The starting design was a 115-residue nanobody (VHH) modelled against a largely helical patch of 5-carboxymethyl-2-hydroxymuconate isomerase from Pseudoalteromonas. All structures and outcomes described here were computed, and remain plausible predictions without experimental confirmation.

Target sequence: MPHIIIEHSPTLQIDASELLSSVHQSVIDSTLFDITTIKTRLIEYQACLLGDGKKDFVHVQIHLLEGRTQAQKQILSELVLARLQHVLSDSVSLSVHPYDLDPTIYRKN

Starting nanobody sequence: QLQLVESGGGLVQAGGSMRLSCAASRNSDIYRMGWHRQAPGKQRELVAKIVMNFILYADSVKGRFTISRDNTKNTVYLQMNSLKVEDTAVYYCAAKVLLEPDDYWGQGTQVTVSS

Computed backbone of the complex, before any changes:
């Protein structure tokens, strides 16, 4: 059941569907989730300012139900990061972080 | 606590091939292994890595270099073909162990490509 939020700078040079499918596939490759439950989306910001002077960033938030171990989440983050590095220039600032959701308050149909 | 030992570097002519090896002292939940390089006056850069079963190459080496891993020997290899003078660098093995914050690094092995 993960919700995947891809956040990126306005000037990022990549086809949106390529970025979306690349991240989605990396979450599939983690084998942590039922493939039918993975929901991936993009948010392009209007503007950004990076402290290191880089022009572009991609940050991926992974919201998953509590229960995976720290090791599983570490591997998940590294797989997503490696996939981003595969499709994006070294000039792009990249980061990934998973977040546990409380299953007692999460609801879906 | 983990030690990484590189071998296989040296002098090679442009267009030639070379194979680097990196042996890890133990198989302690290593989930990422790879190679970086640093040329004189430049920053260390990723060459190739394996994260679980996913392989990533730097654009500058795609199609020429191949990374592989032998889990029975805790060893990662870098096969370097069609070498160019710009591949000249110290090559470092790196490994990431589960739940440990820092990477482990080898001492480095010099690769020199002459024209």
């Amino acid at each position: 059941m993960p919700h995947i939020i891809i956040e990126h700078s306005p000037t990022l040079q990549i086809d949106a569907s390529e970025l979306l499918s690349s991240v989605h596939q990396s979450v599939i490759d983690s084998t942590l989730f039922d493939i039918t439950t993975i929901k991936t989306r993009l948010i392009e910001y209007q503007a950004c300012l990076l402290g290191d002077g880089k022009k572009d960033f991609v940050h991926v938030q992974i919201h998953l139900l509590e229960g995976r171990t720290q090791a599983q989440k570490q591997i998940l983050s590294e797989l997503v990061l490696a996939r981003l590095q595969h499709v994006l220039s070294d000039s792009v600032s990249l980061s990934v972080h998973p977040y546990d959701l409380d299953p007692t308050i999460y609801r879906k149909n | 606590q983990l030690q990484l030992v590189e071998s296989g570097g040296g002098l090679v002519q442009a267009g030639g091939s070379m194979r680097l090896s990196c042996a890890a002292s133990r198989n302690s939940d290593i989930y990422r292994m790879g190679w970086h390089r640093q040329a004189p006056g430049k920053q260390r850069e990723l060459v190739a890595k394996i994260v679980m079963n996913f392989i990533l190459y730097a654009d500058s080496v795609k199609g020429r270099f191949t990374i592989s891993r032998d889990n029975t020997k805790n060893t990662v290899y870098l096969q370097m073909n069609s070498l160019k003078v710009e591949d000249t660098a110290v090559y470092y093995c790196a490994a990431k162990v589960l739940l440990e914050p820092d990477d482990y690094w080898g001492q480095g092995t010099q690769v020199t490509v002459s024209s």

Residues are numbered sequentially along each chain, not by an antibody scheme. In CDR1 of the binder, Y31 lay against target Q74, I75 and E78 and hydrogen-bonded to Q74, while binder R32 formed a salt bridge with target E78. In CDR2, V51 rested on target E78 and L79, M52 on target I75 and L79, F54 on target A82, R83 and H86, and L56 on target Q85 and H86. Binder K49 added a hydrogen bond to target Q85. CDR3 covered the other end of the patch, with L98 against target A71 and I75. Binder L99 touched target Q70 and A71, and its backbone hydrogen-bonded to target Q74. This design served as the current lead at the outset.

## Mutant 1: L98I

Carrying L98I, the binder was predicted to attach to the target about as firmly as the current lead. Isoleucine, which branches closer to the backbone than leucine, kept the CDR3 contact with target A71 but lost that with I75. The latter contact therefore seemed dispensable. The mutation was not retained.

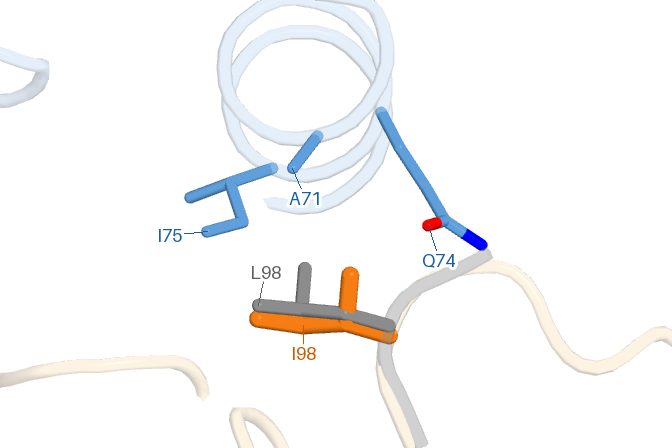
Binder mutation L98I beside target A71, Q74 and I75, with the old side chain in gray, the new one in orange and target residues in blue. These views use one predicted model apiece and draw its polar contacts as dashes; the discussion ignores those that don't recur across predictions.

## Mutant 2: R32Y+L98F+L99R+E100G

Once R32Y+L98F+L99R+E100G was introduced, the binder was expected to bind far more loosely. It could not be placed reliably on the target, so no new contacts could be assigned. The set removed the salt bridge to target E78, both leucines around target A71 and a glutamate that had only grazed target Q74. No single mutation could be blamed, and all were discarded.

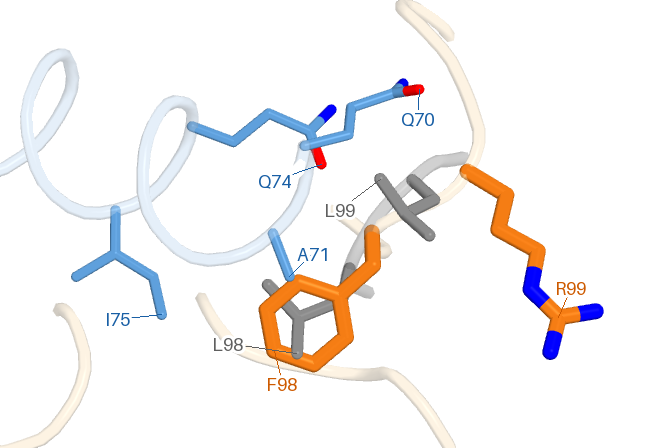
Binder mutations L98F and L99R with target Q70, A71, Q74 and I75.

## Mutant 3: L98M

Carrying L98M, the binder formed a modelled interaction that roughly matched that of the current lead. Methionine, hydrophobic like leucine but more flexible, lay against the same target residues, A71 and I75. The two side chains appeared interchangeable here, and the current lead was unchanged.

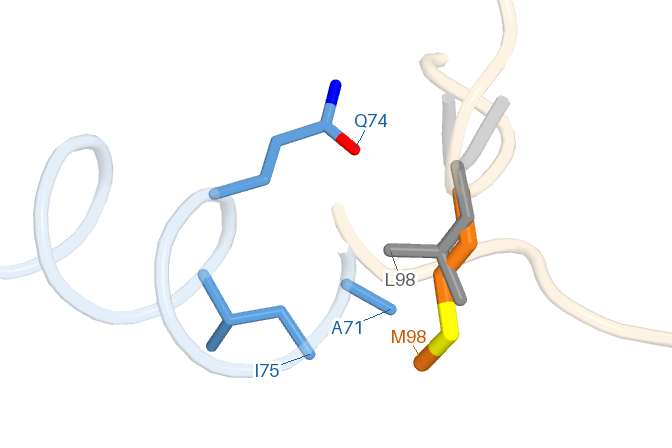
Binder mutation L98M near target A71, Q74 and I75.

## Mutant 4: V51M

V51M appeared highly detrimental to predicted binding. The CDR2 valine had rested against target E78 and L79, whereas the mutant had no well-defined binding arrangement. One plausible reading was that this position lay too close to the target helix to accommodate a longer side chain. Valine was kept.

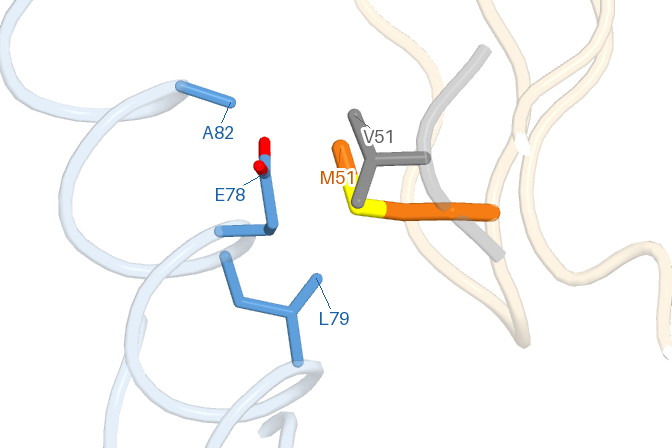
Binder mutation V51M with target E78, L79 and A82.

## Mutant 5: Y31H

With Y31H, the binder was expected to attach with about equal firmness. The smaller histidine ring still covered target Q74, I75 and E78, but lacked the tyrosine's hydrogen bond to Q74. This suggested that ring packing mattered more than that bond at this CDR1 position. The mutation was not carried forward.

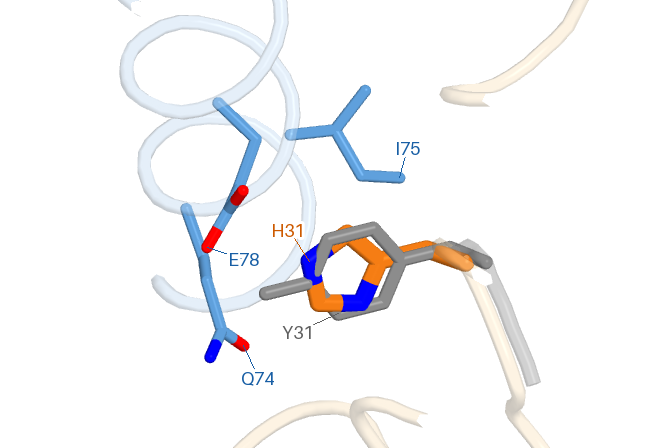
Binder mutation Y31H beside target Q74, I75 and E78.

## Mutant 6: M52W+L56N+V97Y+L99T

Once M52W+L56N+V97Y+L99T was in place, the binder was predicted to bind much more loosely, and its position on the target became uncertain. Bulky aromatics replaced the methionine on target I75 and L79 and a valine that had only brushed target Q74. Polar residues replaced the leucines facing target Q85 and H86 and target Q70 and A71. Either crowding or lost hydrophobic contact could have been responsible, and the set was dropped.

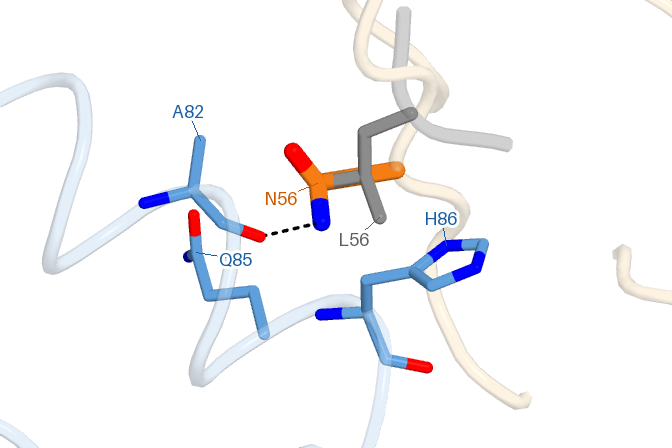
Binder mutation L56N with target A82, Q85 and H86.

## Mutant 7: F54L

Carrying F54L, the binder formed a computed interaction far weaker than that of the current lead. The CDR2 phenylalanine had spanned target A82, R83 and H86, and with leucine no dependable complex emerged. Hydrophobicity alone was apparently insufficient, perhaps because a broad, flat ring covered this surface better than a smaller, branched chain. Phenylalanine was retained.

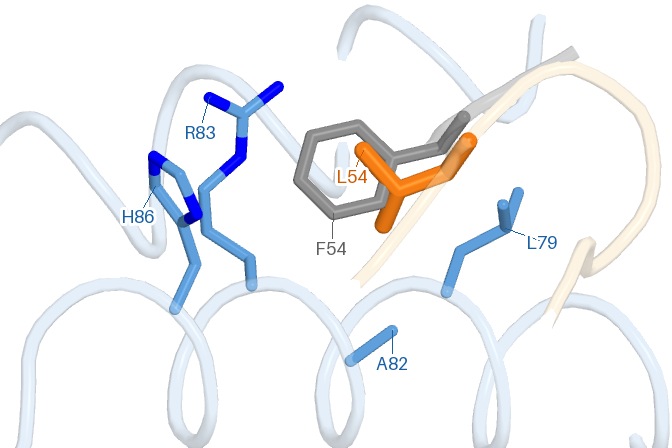
Binder mutation F54L near target L79, A82, R83 and H86.

## Mutant 8: K49R+F54V+L56Y+L98F

K49R+F54V+L56Y+L98F appeared severely detrimental to modelled binding. The set altered the hydrogen-bond donor to target Q85, the CDR2 packing around target H86 and the CDR3 contact with target A71 and I75, leaving no trustworthy arrangement to inspect. Given the result for F54L, losing the aromatic ring was a likely contributor, although the other mutations could not be excluded. None was kept.

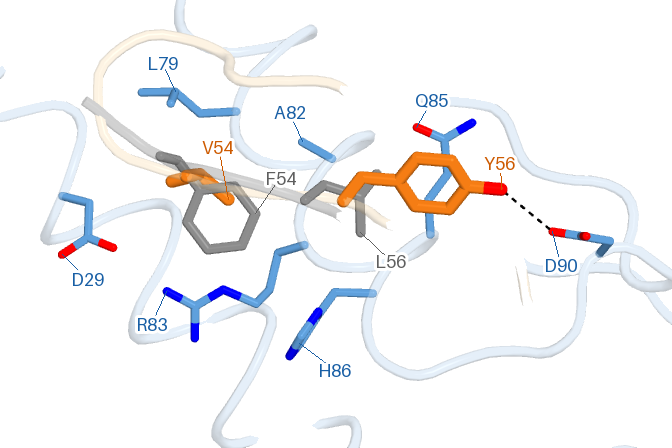
Binder mutations F54V and L56Y with target residues including A82, R83, Q85 and H86.

## Mutant 9: R32N

Carrying R32N, the binder was predicted to hold the target about as firmly as before. The short, neutral asparagine gave up the salt bridge and scarcely reached target E78, while binder K96 came into contact with that glutamate. The bridge seemed expendable, possibly because another basic residue could partly stand in. The current lead stayed in place.

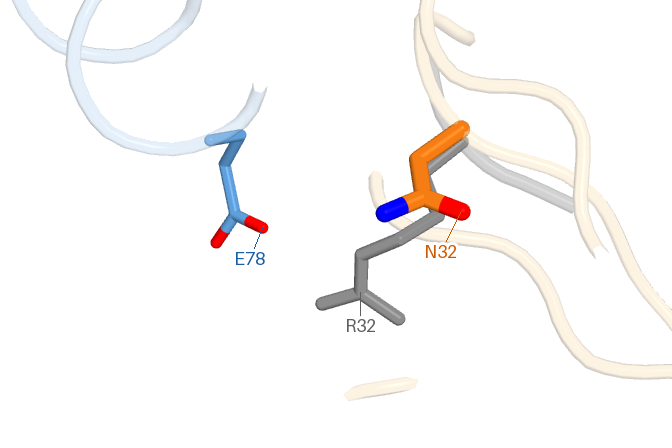
Binder mutation R32N and target E78.

## Mutant 10: L98P

Once L98P was introduced, the binder was predicted to bind far more tightly, and this mutant became the current lead. Proline touched target A71 but no longer I75, and binder Y31 lost its hydrogen bond to target Q74. These contacts did not explain the gain, particularly as isoleucine had also let go of target I75 without benefit. Because proline restricts backbone rotation, it may have held CDR3 in a shape suited to the site.

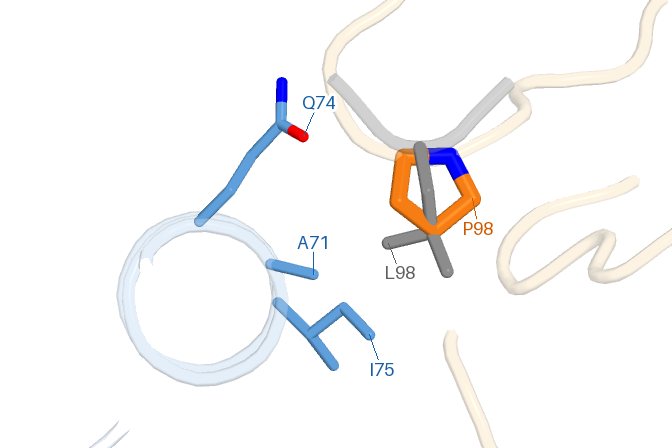
Binder mutation L98P beside target A71, Q74 and I75.

## Mutant 11: L99G

Carrying L99G, the binder formed a predicted interaction weaker than that of the current lead. Glycine preserved the backbone hydrogen bond to target Q74, and binder E100 gained a backbone hydrogen bond to the same residue, but the leucine's contacts with target Q70 and A71 disappeared. In this background, the lost packing or added flexibility presumably outweighed the new bond. The mutant was set aside.

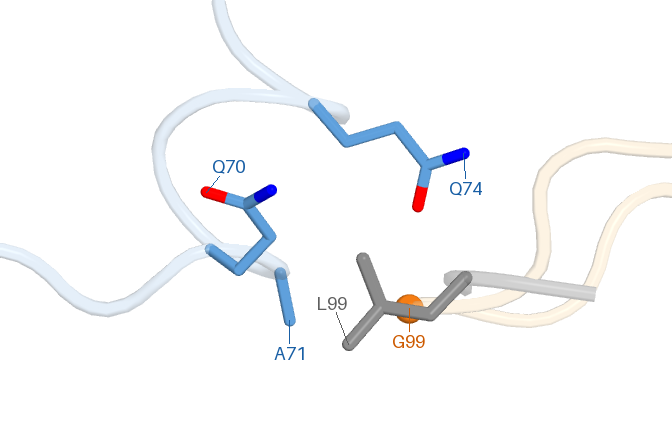
Binder mutation L99G with target Q70, A71 and Q74.

## Mutant 12: Y31H+R32Q+V51K+L99F

Y31H+R32Q+V51K+L99F appeared strongly detrimental to computed binding. In the current lead, binder Y31 hydrogen-bonded to target E78, R32 paired with the same glutamate, V51 touched target E78, L79 and A82, and L99 met target Q70 and A71. The mutant could not be positioned with any certainty. A long, charged lysine at binder position 51 was a reasonable suspect in view of V51M, but its effect was not isolated. The set was rejected.

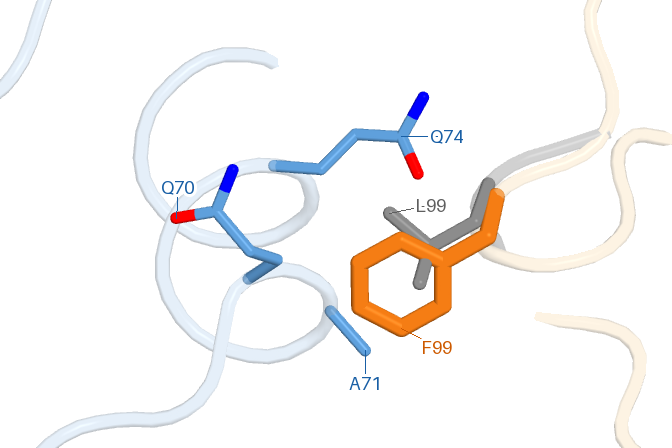
Binder mutation L99F, with the mutant laid onto the earlier design's pose, near target Q70, A71 and Q74.

## Mutant 13: K49R+M52L+F54L+K96D

With K49R+M52L+F54L+K96D, the binder was expected to attach far less firmly. The replaced CDR2 residues had engaged target I75, A82, R83, Q85 and H86, while binder K96 had only skimmed target Q74. No reliable new contacts could be read. F54L had been damaging alone and might have sufficed here, though placing an aspartate in the vicinity of target E78 could also have contributed. The mutant was discarded.

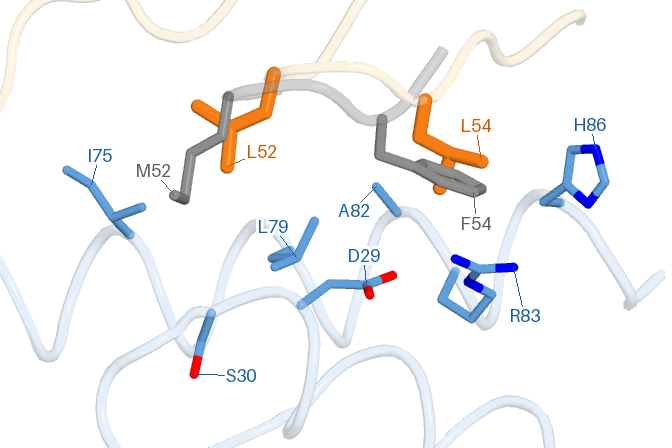
Binder mutations F54L and M52L with target residues including I75, L79, A82, R83 and H86.

## Mutant 14: R32K+M52L+I55P+P98L

Once R32K+M52L+I55P+P98L was made, the binder was predicted to bind far more loosely. The contacts offered no explanation. Binder K32 kept the salt bridge to target E78, L52 reached target L79 as well as I75, and L98 touched target Q74 and I75 in addition to A71. Binder position 55 made no lasting contact before or after. Backbone effects were a possible cause, since the favorable CDR3 proline was removed and another proline was placed next to binder F54. The set was not retained.

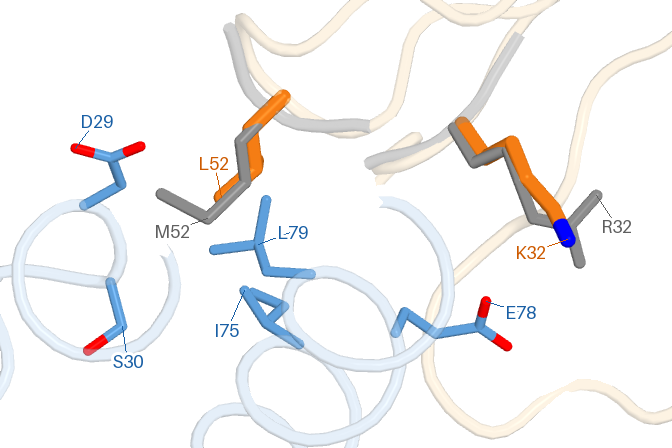
Binder mutations M52L and R32K with target D29, S30, I75, E78 and L79.

## Mutant 15: M52L

Carrying M52L alone, the binder formed a modelled interaction comparable to that of the current lead. Leucine rested on target I75 just as methionine had, suggesting that either medium-sized hydrophobic residue suited this spot. That made M52L an unlikely cause of the losses in mutants 13 and 14. The current lead was unchanged.

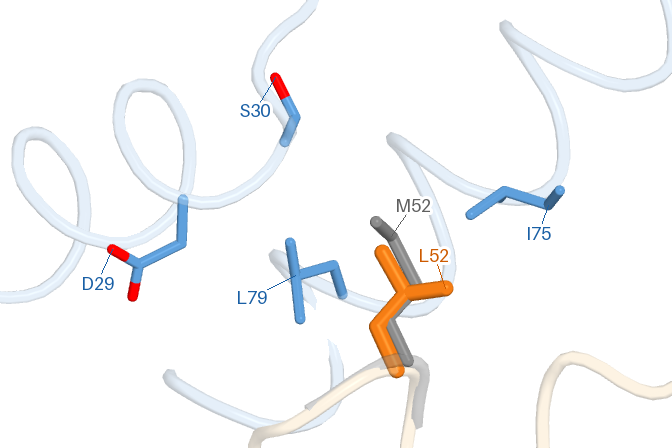
Binder mutation M52L near target D29, S30, I75 and L79.

## Mutant 16: P101R

P101R appeared inconsequential for predicted binding. Neither proline nor arginine at this CDR3 position made persistent contact with the target, which probably explained why so large a change in size and charge was tolerated. It was not carried forward.

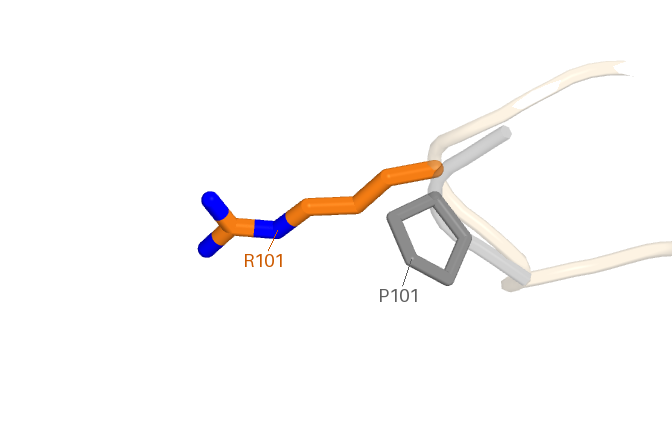
Binder mutation P101R, with no target residue close enough to be drawn.

## Mutant 17: R32A+M52L+L56V+L99G

Carrying R32A+M52L+L56V+L99G, the binder was predicted to attach more firmly, and this mutant became the current lead. Binder A32 no longer engaged the target, but binder K49 took over the salt bridge to target E78 and also touched A82. Binder L52 stayed on target I75, while the shorter V56 kept target Q85 and exchanged H86 for A82. Binder G99 retained only the backbone hydrogen bond to target Q74. Elsewhere, binder P98 left target A71, and binder framework residue D59 gained a backbone hydrogen bond to target D90.

Alone, M52L had been neutral and L99G unfavorable, so the gain presumably involved R32A, L56V or the combination. Smaller side chains may have let the binder settle differently against the helix, but no individual mutation could be credited.

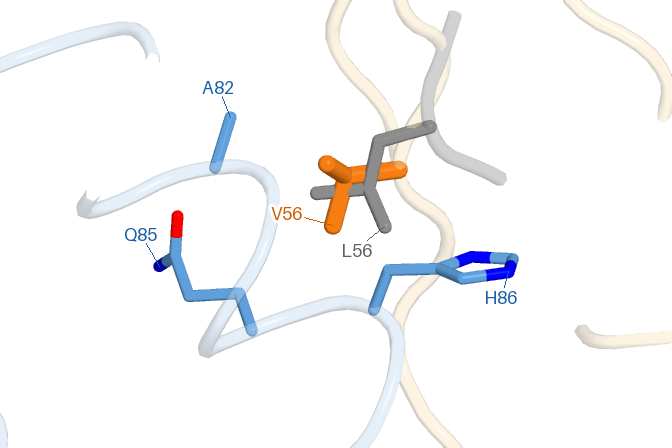
Binder mutation L56V with target A82, Q85 and H86.

## Final design and target preferences

The best design overall was mutant 17, which differed from the starting nanobody by R32A+M52L+L56V+L98P+L99G. Its predicted binding was far better than at the start, and its interface was modelled with confidence.

Final nanobody sequence: QLQLVESGGGLVQAGGSMRLSCAASRNSDIYAMGWHRQAPGKQRELVAKIVLNFIVYADSVKGRFTISRDNTKNTVYLQMNSLKVEDTAVYYCAAKVPGEPDDYWGQGTQVTVSS

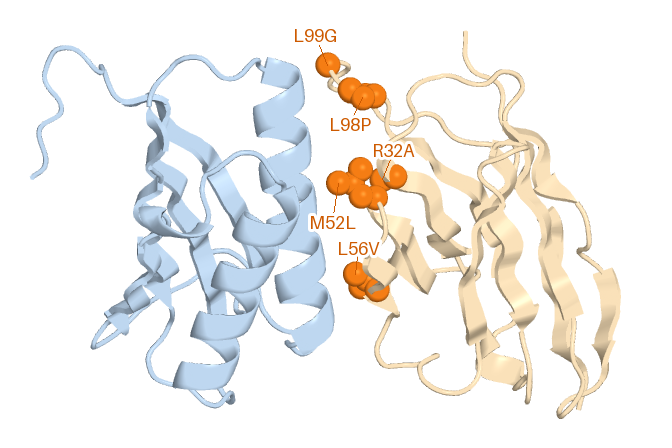
The whole final complex, with the target in pale blue, the binder in pale orange and side chains that differ from the start as orange spheres.

The predictions favored a binder that followed the target's helical surface from Q74 to H86, with a compact valine at binder position 51 against target E78, L79 and A82, and an aromatic ring at position 54 across target A82, R83 and H86. Proline at binder position 98, finally resting on target I75, gave the only gain traceable to a single mutation. The binder also accepted tyrosine or histidine at 31 and methionine or leucine at 52, with leucine or valine at 56 facing target Q85.

Among polar contacts, the predictions favored a basic residue near target E78, though not necessarily at binder position 32. In the final design, binder K49 linked target E78 and Q85, with binder K96 also against E78. Binder G99 and E100 made backbone hydrogen bonds to target Q74, and binder D59 bonded to target D90 despite their like charges.

The clearest changes to avoid were lengthening binder residue 51 and removing the ring at 54. Sets that put new aromatics into CDR3, or that removed P98 while adding a proline at 55, also fared poorly, although their members were mostly not tested singly. Glycine at binder position 99 was favored only together with the accompanying CDR1 and CDR2 mutations.